# Shaping a minibinder for a VapC toxin

Our target was a type II toxin-antitoxin system VapC family toxin from Methanomicrobiales: MIYLDSNVFLYAILYEENSFPQVHQSKQLLSDIIRHNIQACTSILTWDEIVFVVRKKIGIDESIRTGEKFLSFPNMRFIEPDHEILTIAQDFITSYKIRPRDAIHAASAYHYGAKAFVSDDSDFDCMKEIQRVSLQDYSQ

We started from this 65-residue minibinder: QPSEMAFTPELIAEVNRRMAEMTPAQQERVKDLMVDHEWGNPPPRTEAEVREFNRRFLEKVKALQ

Predicted complex (target, then binder):
Amino acid sequence: MIYLDSNVFLYAILYEENSFPQVHQSKQLLSDIIRHNIQACTSILTWDEIVFVVRKKIGIDESIRTGEKFLSFPNMRFIEPDHEILTIAQDFITSYKIRPRDAIHAASAYHYGAKAFVSDDSDFDCMKEIQRVSLQDYSQ
Amino acid sequence: QPSEMAFTPELIAEVNRRMAEMTPAQQERVKDLMVDHEWGNPPPRTEAEVREFNRRFLEKVKALQ
Repeated sequence: MIYLDSNVFLYAILYEENSFPQVHQSKQLLSDIIRHNIQACTSILTWDEIVFVVRKKIGIDESIRTGEKFLSFPNMRFIEPDHEILTIAQDFITSYKIRPRDAIHAASAYHYGAKAFVSDDSDFDCMKEIQRVSLQDYSQ
Repeated sequence: QPSEMAFTPELIAEVNRRMAEMTPAQQERVKDLMVDHEWGNPPPRTEAEVREFNRRFLEKVKALQ
């Protein structure tokens, strides 16, 4: 099972094909999830992050549609952060001084035993509890 | 439940079969189109809407051949 951070979705939603190589890379990964029985997961809080950014950058009507599409995305497990996950996230903040939302993503991935944490944010590389894989490296 | 998919299993099988006859570049384009089609349309709510959603995507795939 692989864990996707919010930027995997945002690259596919917000940017034109030639803006960043991550746009193509994220679409390749998301298509493979749709077409195959690949076990993927993210946080239900990823909904909040995606809807907020789309609302800010595009508008309210598009954010409503995006939120609906995100929640219906196929072959995706949405992890609900509970008190146990937040306790792990607090330990990660103490040990690594990462941002709270990043800690929730990492704690969710760790708690559910994700084999890869797909993210282009190298700030996760200091964490021994998760295996970060860039979009470029995952697609190879 | 995560089992309700806008793309039907029948469409996915047909797309995968067609992709086997395509070049790597065409295959990459199908993958990008699939995600664009998923995000570019409202979630279908009826069987008729599901059928139309899948029909329109297959037309895009055929246009790449």

The site was mostly helical, with the target's I13, L30, I34 and F73 offering hydrophobic surface among charged residues such as K27, R35, E68 and K69. The binder met it with two helices and their flanking loops. Every structure and binding outcome here was predicted by computer, and none was measured.

## 1. I12E and E38M

What I12E and E38M produced was far weaker predicted binding. The binder's I12, in helix 1, had rested against the target's R35, while E38, in helix 2, had formed a salt bridge with K69. The variant had no reliable pose, and we could not separate the two substitutions' effects.

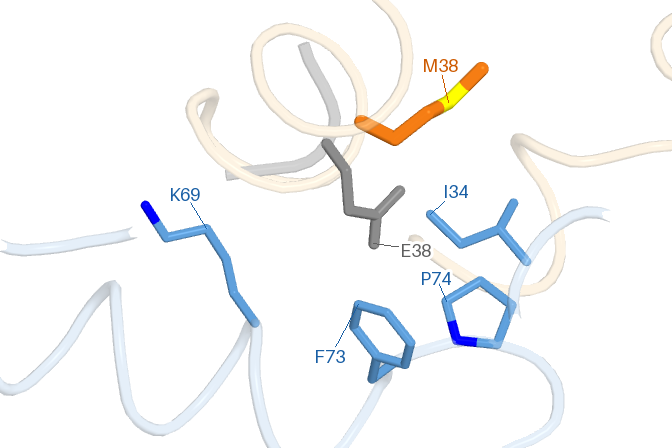
E38M near the target's I34, K69, F73 and P74, with the old side chain gray, the new one orange and target residues blue. Dashes in these pictures mark polar contacts in a single prediction; only those that persist from model to model count as bonds in the text.

## 2. S3N

S3N yielded a binder predicted to grip about as firmly as the running best. This loop serine had no lasting contact, and asparagine only grazed the target's L71, S72 and F78. We kept serine.

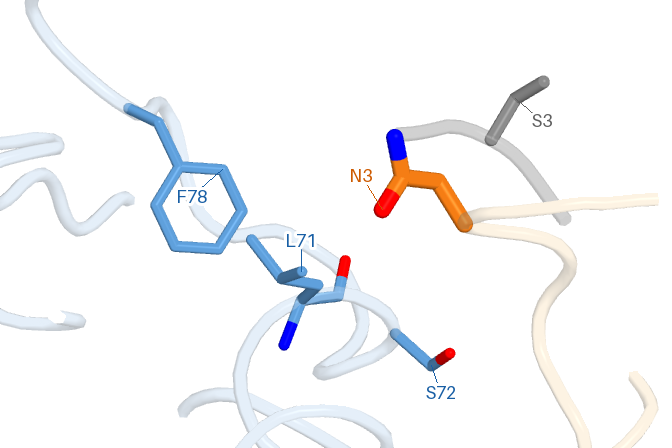
S3N beside the target's L71, S72 and F78, with the old binder overlaid on the new pose.

## 3. F7S

With F7S, the binder was expected to bind much less tightly. Its loop residue F7 had lain against the target's I34, and with serine no dependable pose emerged. A small polar group probably could not replace that hydrophobic cover.

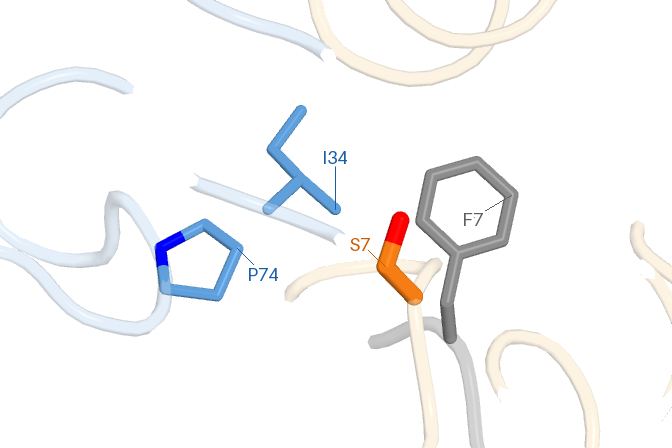
F7S near the target's I34 and P74.

## 4. E28D

Of the running best and the E28D variant, the better predicted binder was the running best. From helix 2, glutamate had reached the target's H24 and Q28. Aspartate, equally charged but one carbon shorter, lost H24, suggesting that reach mattered.

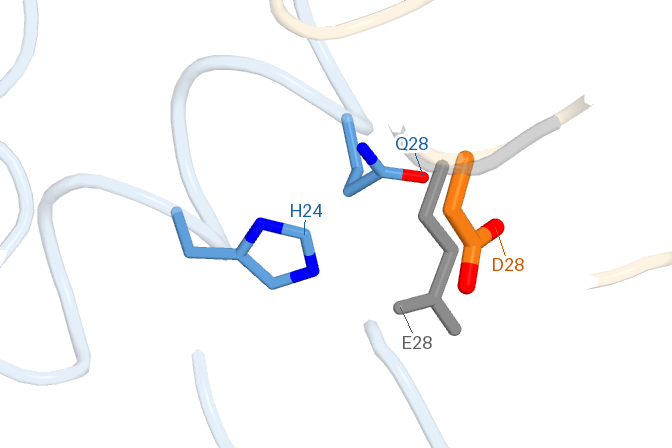
E28D facing the target's H24 and Q28.

## 5. P42Y and R45I

P42Y and R45I together sent predicted binding far below the running best. In the loop after helix 2, P42 had only brushed the target's K69, while R45 had paired with E68. No convincing pose remained. Losing either proline's rigidity or the salt bridge could have been responsible.

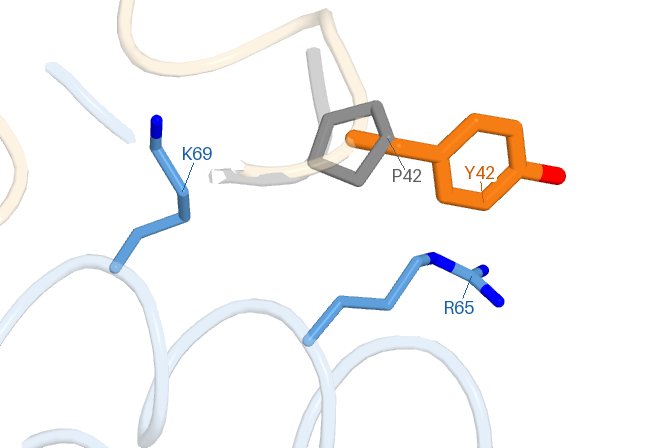
P42Y near the target's R65 and K69, overlaid on the earlier pose.

## 6. V35A and R45Q

With V35A and R45Q, the modelled binder appeared to bind far less tightly. V35, in helix 2, had nestled against the target's K27, L30 and S31. Alanine offered less bulk there, and glutamine removed the charge facing E68. The pose became uncertain, with neither substitution singled out.

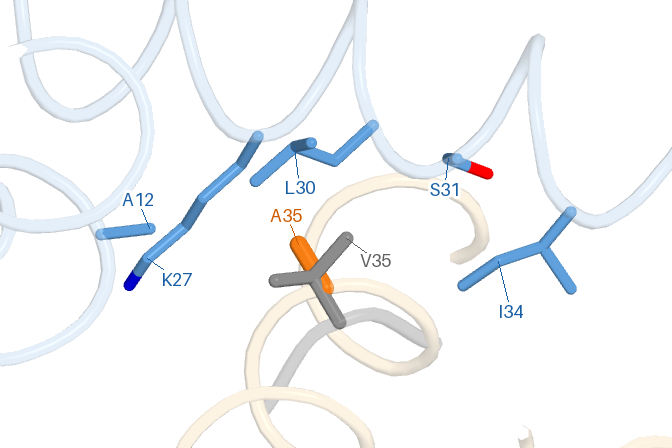
V35A near the target's A12, K27, L30, S31 and I34, overlaid on the earlier pose.

## 7. W39F

What W39F produced was tighter predicted binding, and it became the running best. This helix 2 tryptophan had contacted the target's I13, K69, F70 and F73. Phenylalanine gave up F70 but added a backbone hydrogen bond to K69. The smaller, wholly nonpolar ring may have seated more comfortably.

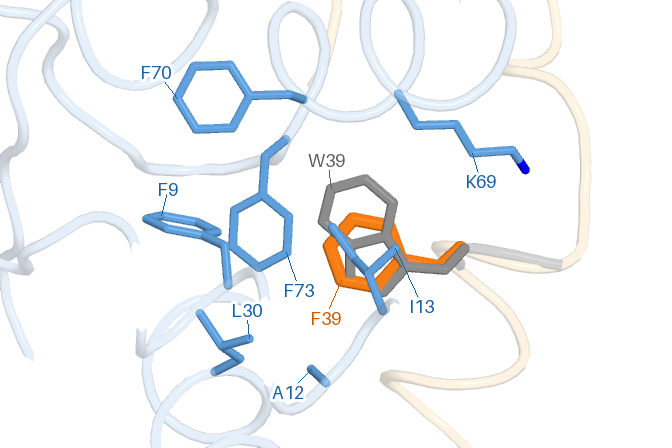
W39F among the target's I13, K69, F70 and F73.

## 8. D36A

D36A yielded a binder predicted to grip far less firmly than the running best. D36, in helix 2, had formed a salt bridge with the target's K27, which alanine hardly reached. That pairing seemed to outweigh any repulsion from the target's nearby E17.

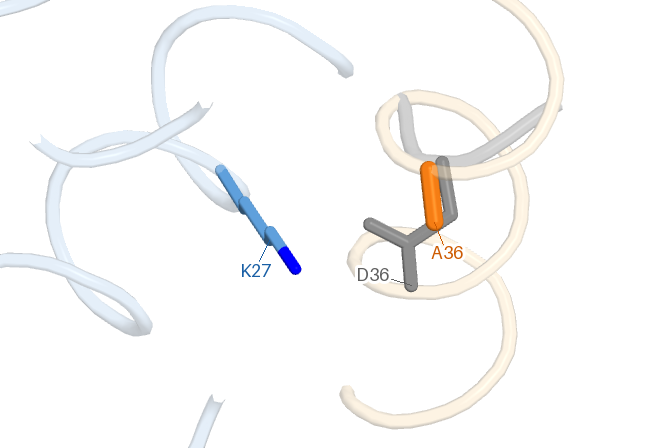
D36A opposite the target's K27.

## 9. S3E and F39L

With S3E and F39L, the binder was expected to bind much less tightly, and it had no trustworthy pose. In the running best, S3 had settled against the target's S72, F73 and P74, and F39 against I13, K69 and F73. The new charge, the missing ring or both could have hurt.

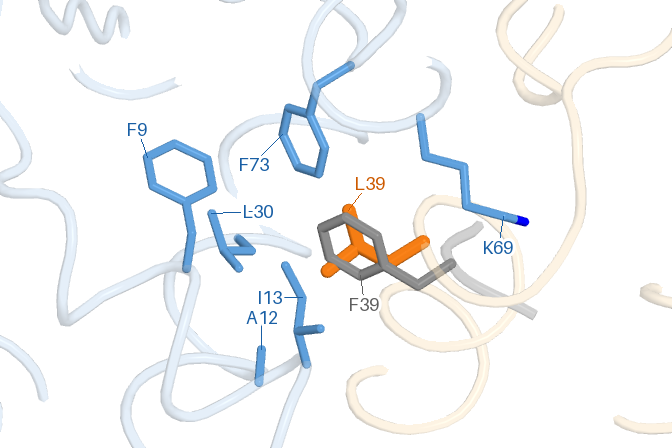
F39L near the target's I13, K69 and F73, overlaid on the earlier pose.

## 10. E38V

Of the running best and the E38V variant, the better predicted binder was the variant, so we carried it forward. By now the binder's E38 lay against the target's I34, F73 and P74, without its original salt bridge. Valine kept F73 and P74, and probably suited that nonpolar surface better than a charged group.

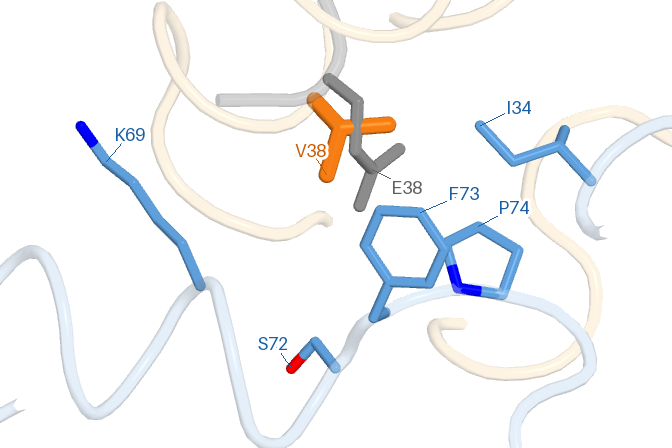
E38V near the target's I34, F73 and P74.

## 11. F39Y

F39Y took predicted binding sharply down from the running best. Tyrosine kept the target's I13 and reached A12, but no longer leaned on K69 or F73. Its hydroxyl apparently fitted this hydrophobic spot poorly, and contacts gained elsewhere did not compensate.

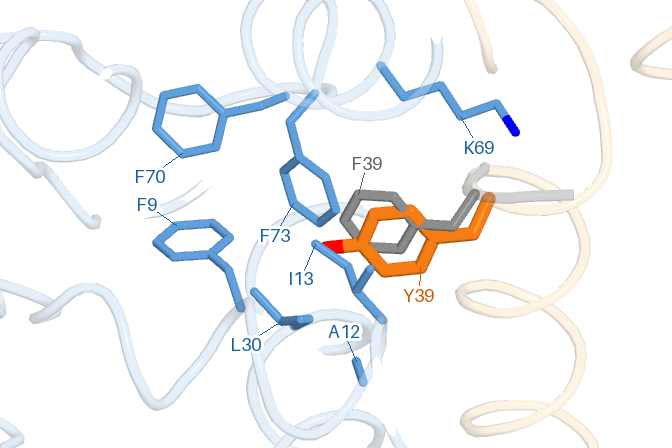
F39Y among the target's A12, I13, K69 and F73.

## 12. E28Q

With E28Q, the modelled binder appeared to bind about as tightly, and we kept glutamate. Glutamine lost contact with the target's Q28 but, unlike aspartate in round 4, still reached H24. Length seemed more important here than charge.

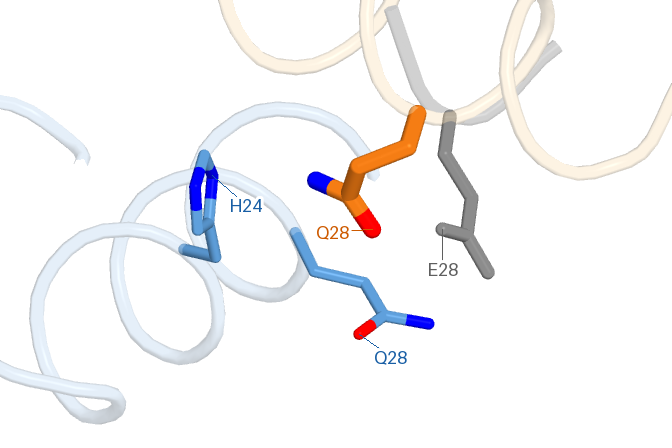
E28Q facing the target's H24 and Q28.

## 13. V38F

What V38F produced was tighter predicted binding, giving us a new running best. Valine had touched the target's F73 and P74, and phenylalanine extended that cover to K69 and S72. The broader ring plausibly buried more surface. The binder's K31 also regained a salt bridge with the target's D32, lost in round 10.

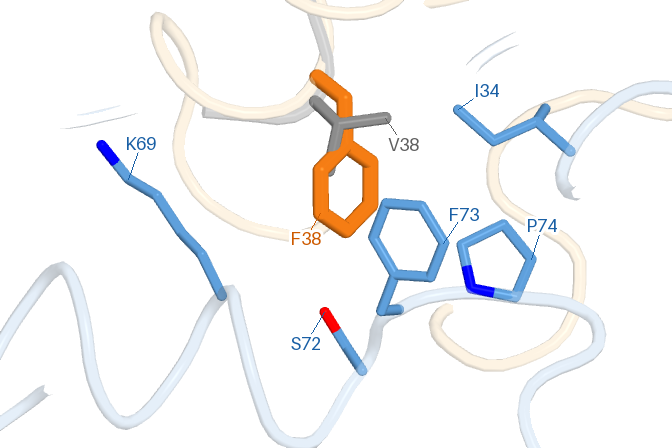
V38F against the target's K69, S72, F73 and P74.

## 14. P43K

P43K yielded a binder predicted to grip less firmly than the running best. This loop proline had fitted against the target's E68, K69 and S72. Lysine kept only E68, and formed no salt bridge with it. Proline's compact, rigid ring probably held the loop in place better.

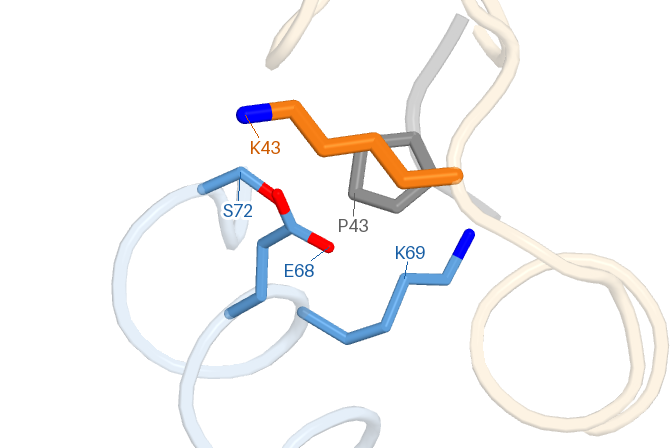
P43K beside the target's E68, K69 and S72.

## 15. V35A

With V35A alone, the binder was expected to bind about as tightly, and valine stayed. Alanine lost the target's L30 and S31, but the binder's F39 picked up A12 and L30, perhaps compensating. That cast suspicion on R45Q in round 6, although the surrounding binder had since changed.

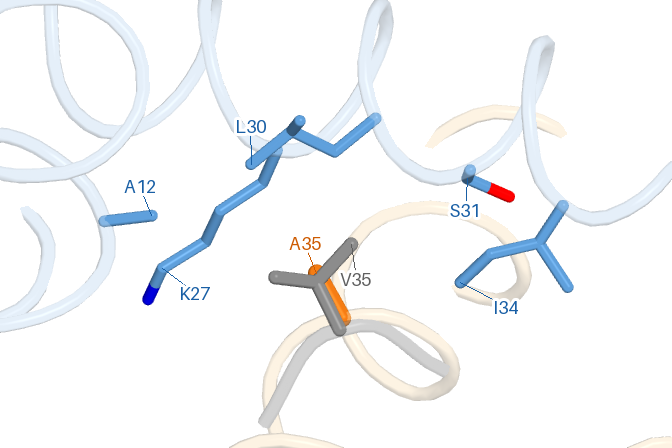
V35A near the target's A12, K27, L30 and S31.

## 16. F38Y

Between the running best and the F38Y variant, neither was clearly the better predicted binder. Tyrosine still covered the target's K69, F73 and P74, and added hydrogen bonds to the backbone of K69, S72 and F73. Those may merely have repaid the cost of taking its hydroxyl out of water. We kept phenylalanine.

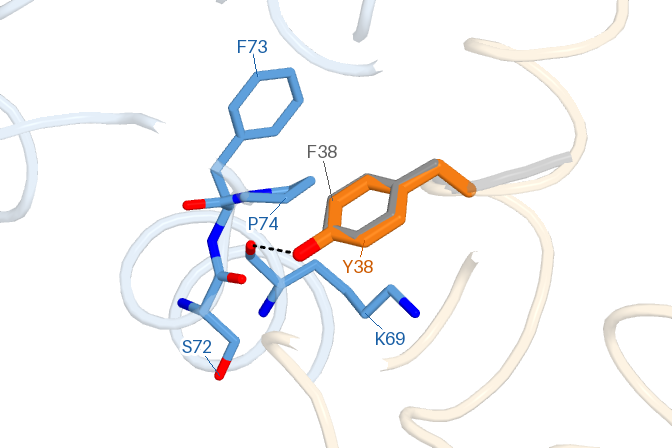
F38Y against the target's K69, S72, F73 and P74.

## 17. M19Y

M19Y pushed predicted binding far below the running best. At this helix 1 position, both methionine and tyrosine lay against the target's R35. The binder's K31, M34 and P43 each lost some contact, so the stiff ring may have shifted the fit, but the contacts did not fully explain so large a drop.

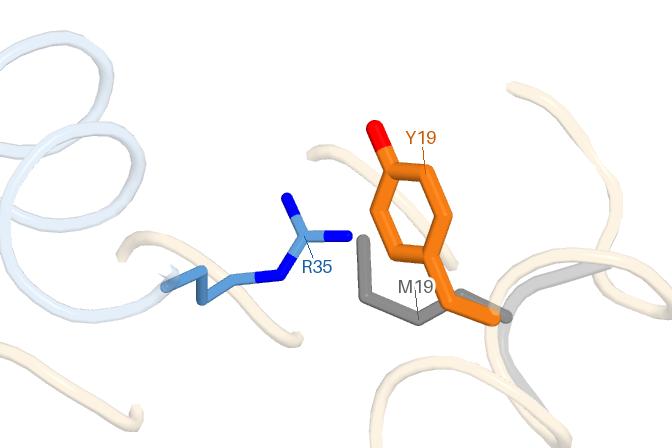
M19Y beside the target's R35.

## 18. N16D and D32S

With N16D and D32S, the modelled binder appeared to bind more tightly, and we carried both forward. In helix 1, aspartate turned a hydrogen bond with the target's R35 into a salt bridge. In helix 2, serine replaced a negative charge near the target's E17 with a hydrogen bond to it, keeping Q28 but losing H24. Both made electrostatic sense, though neither was tested alone.

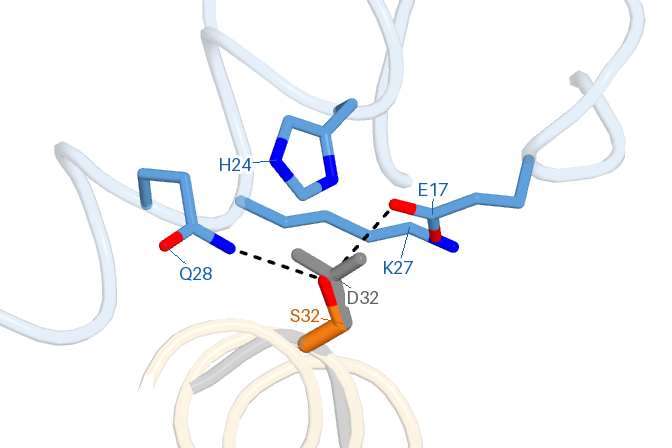
D32S among the target's E17, H24, K27 and Q28.

## 19. F39R

What F39R produced was weaker predicted binding. Arginine hydrogen-bonded to the backbone of the target's I13, but gave up phenylalanine's snug fit against I13, K69 and F73. A charged group seemed a poor exchange for that nonpolar ring.

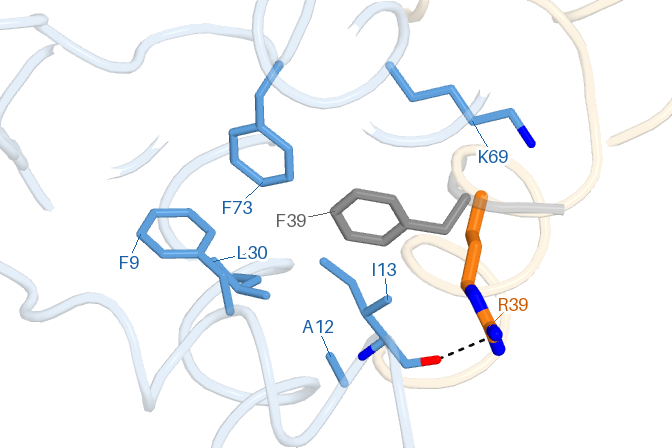
F39R among the target's I13, K69 and F73.

## What the target wanted

The best design overall came from round 18 and carried N16D, D32S, E38F and W39F: QPSEMAFTPELIAEVDRRMAEMTPAQQERVKSLMVDHFFGNPPPRTEAEVREFNRRFLEKVKALQ

It had a confidently modelled interface and was predicted to bind far better than our starting design.

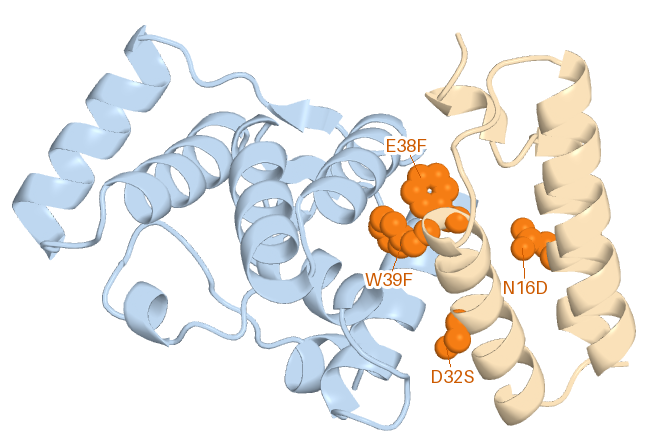
The final complex, with the target pale blue, the binder pale orange and side chains that differ from the start as orange spheres.

The predictions favored neighboring aromatic rings on helix 2, around the target's F73. Binder position 38 accepted phenylalanine or tyrosine, while position 39 preferred phenylalanine to tryptophan, tyrosine or arginine. They also favored hydrophobic F7 against the target's I34, flexible M19 against R35, and proline at binder position 43.

Around that core, they favored an acid at binder position 36 for the target's K27, and a side chain at 28 long enough to reach H24. The binder's D16 facing R35, neutral S32 facing E17, and R45 facing E68 were supported only by paired substitutions.

The changes the predictions argued against were shrinking the binder's F7 or E28, stripping D36 of its acidic group, putting tyrosine at 19 or lysine at 43, and adding a hydroxyl or a charge at 39.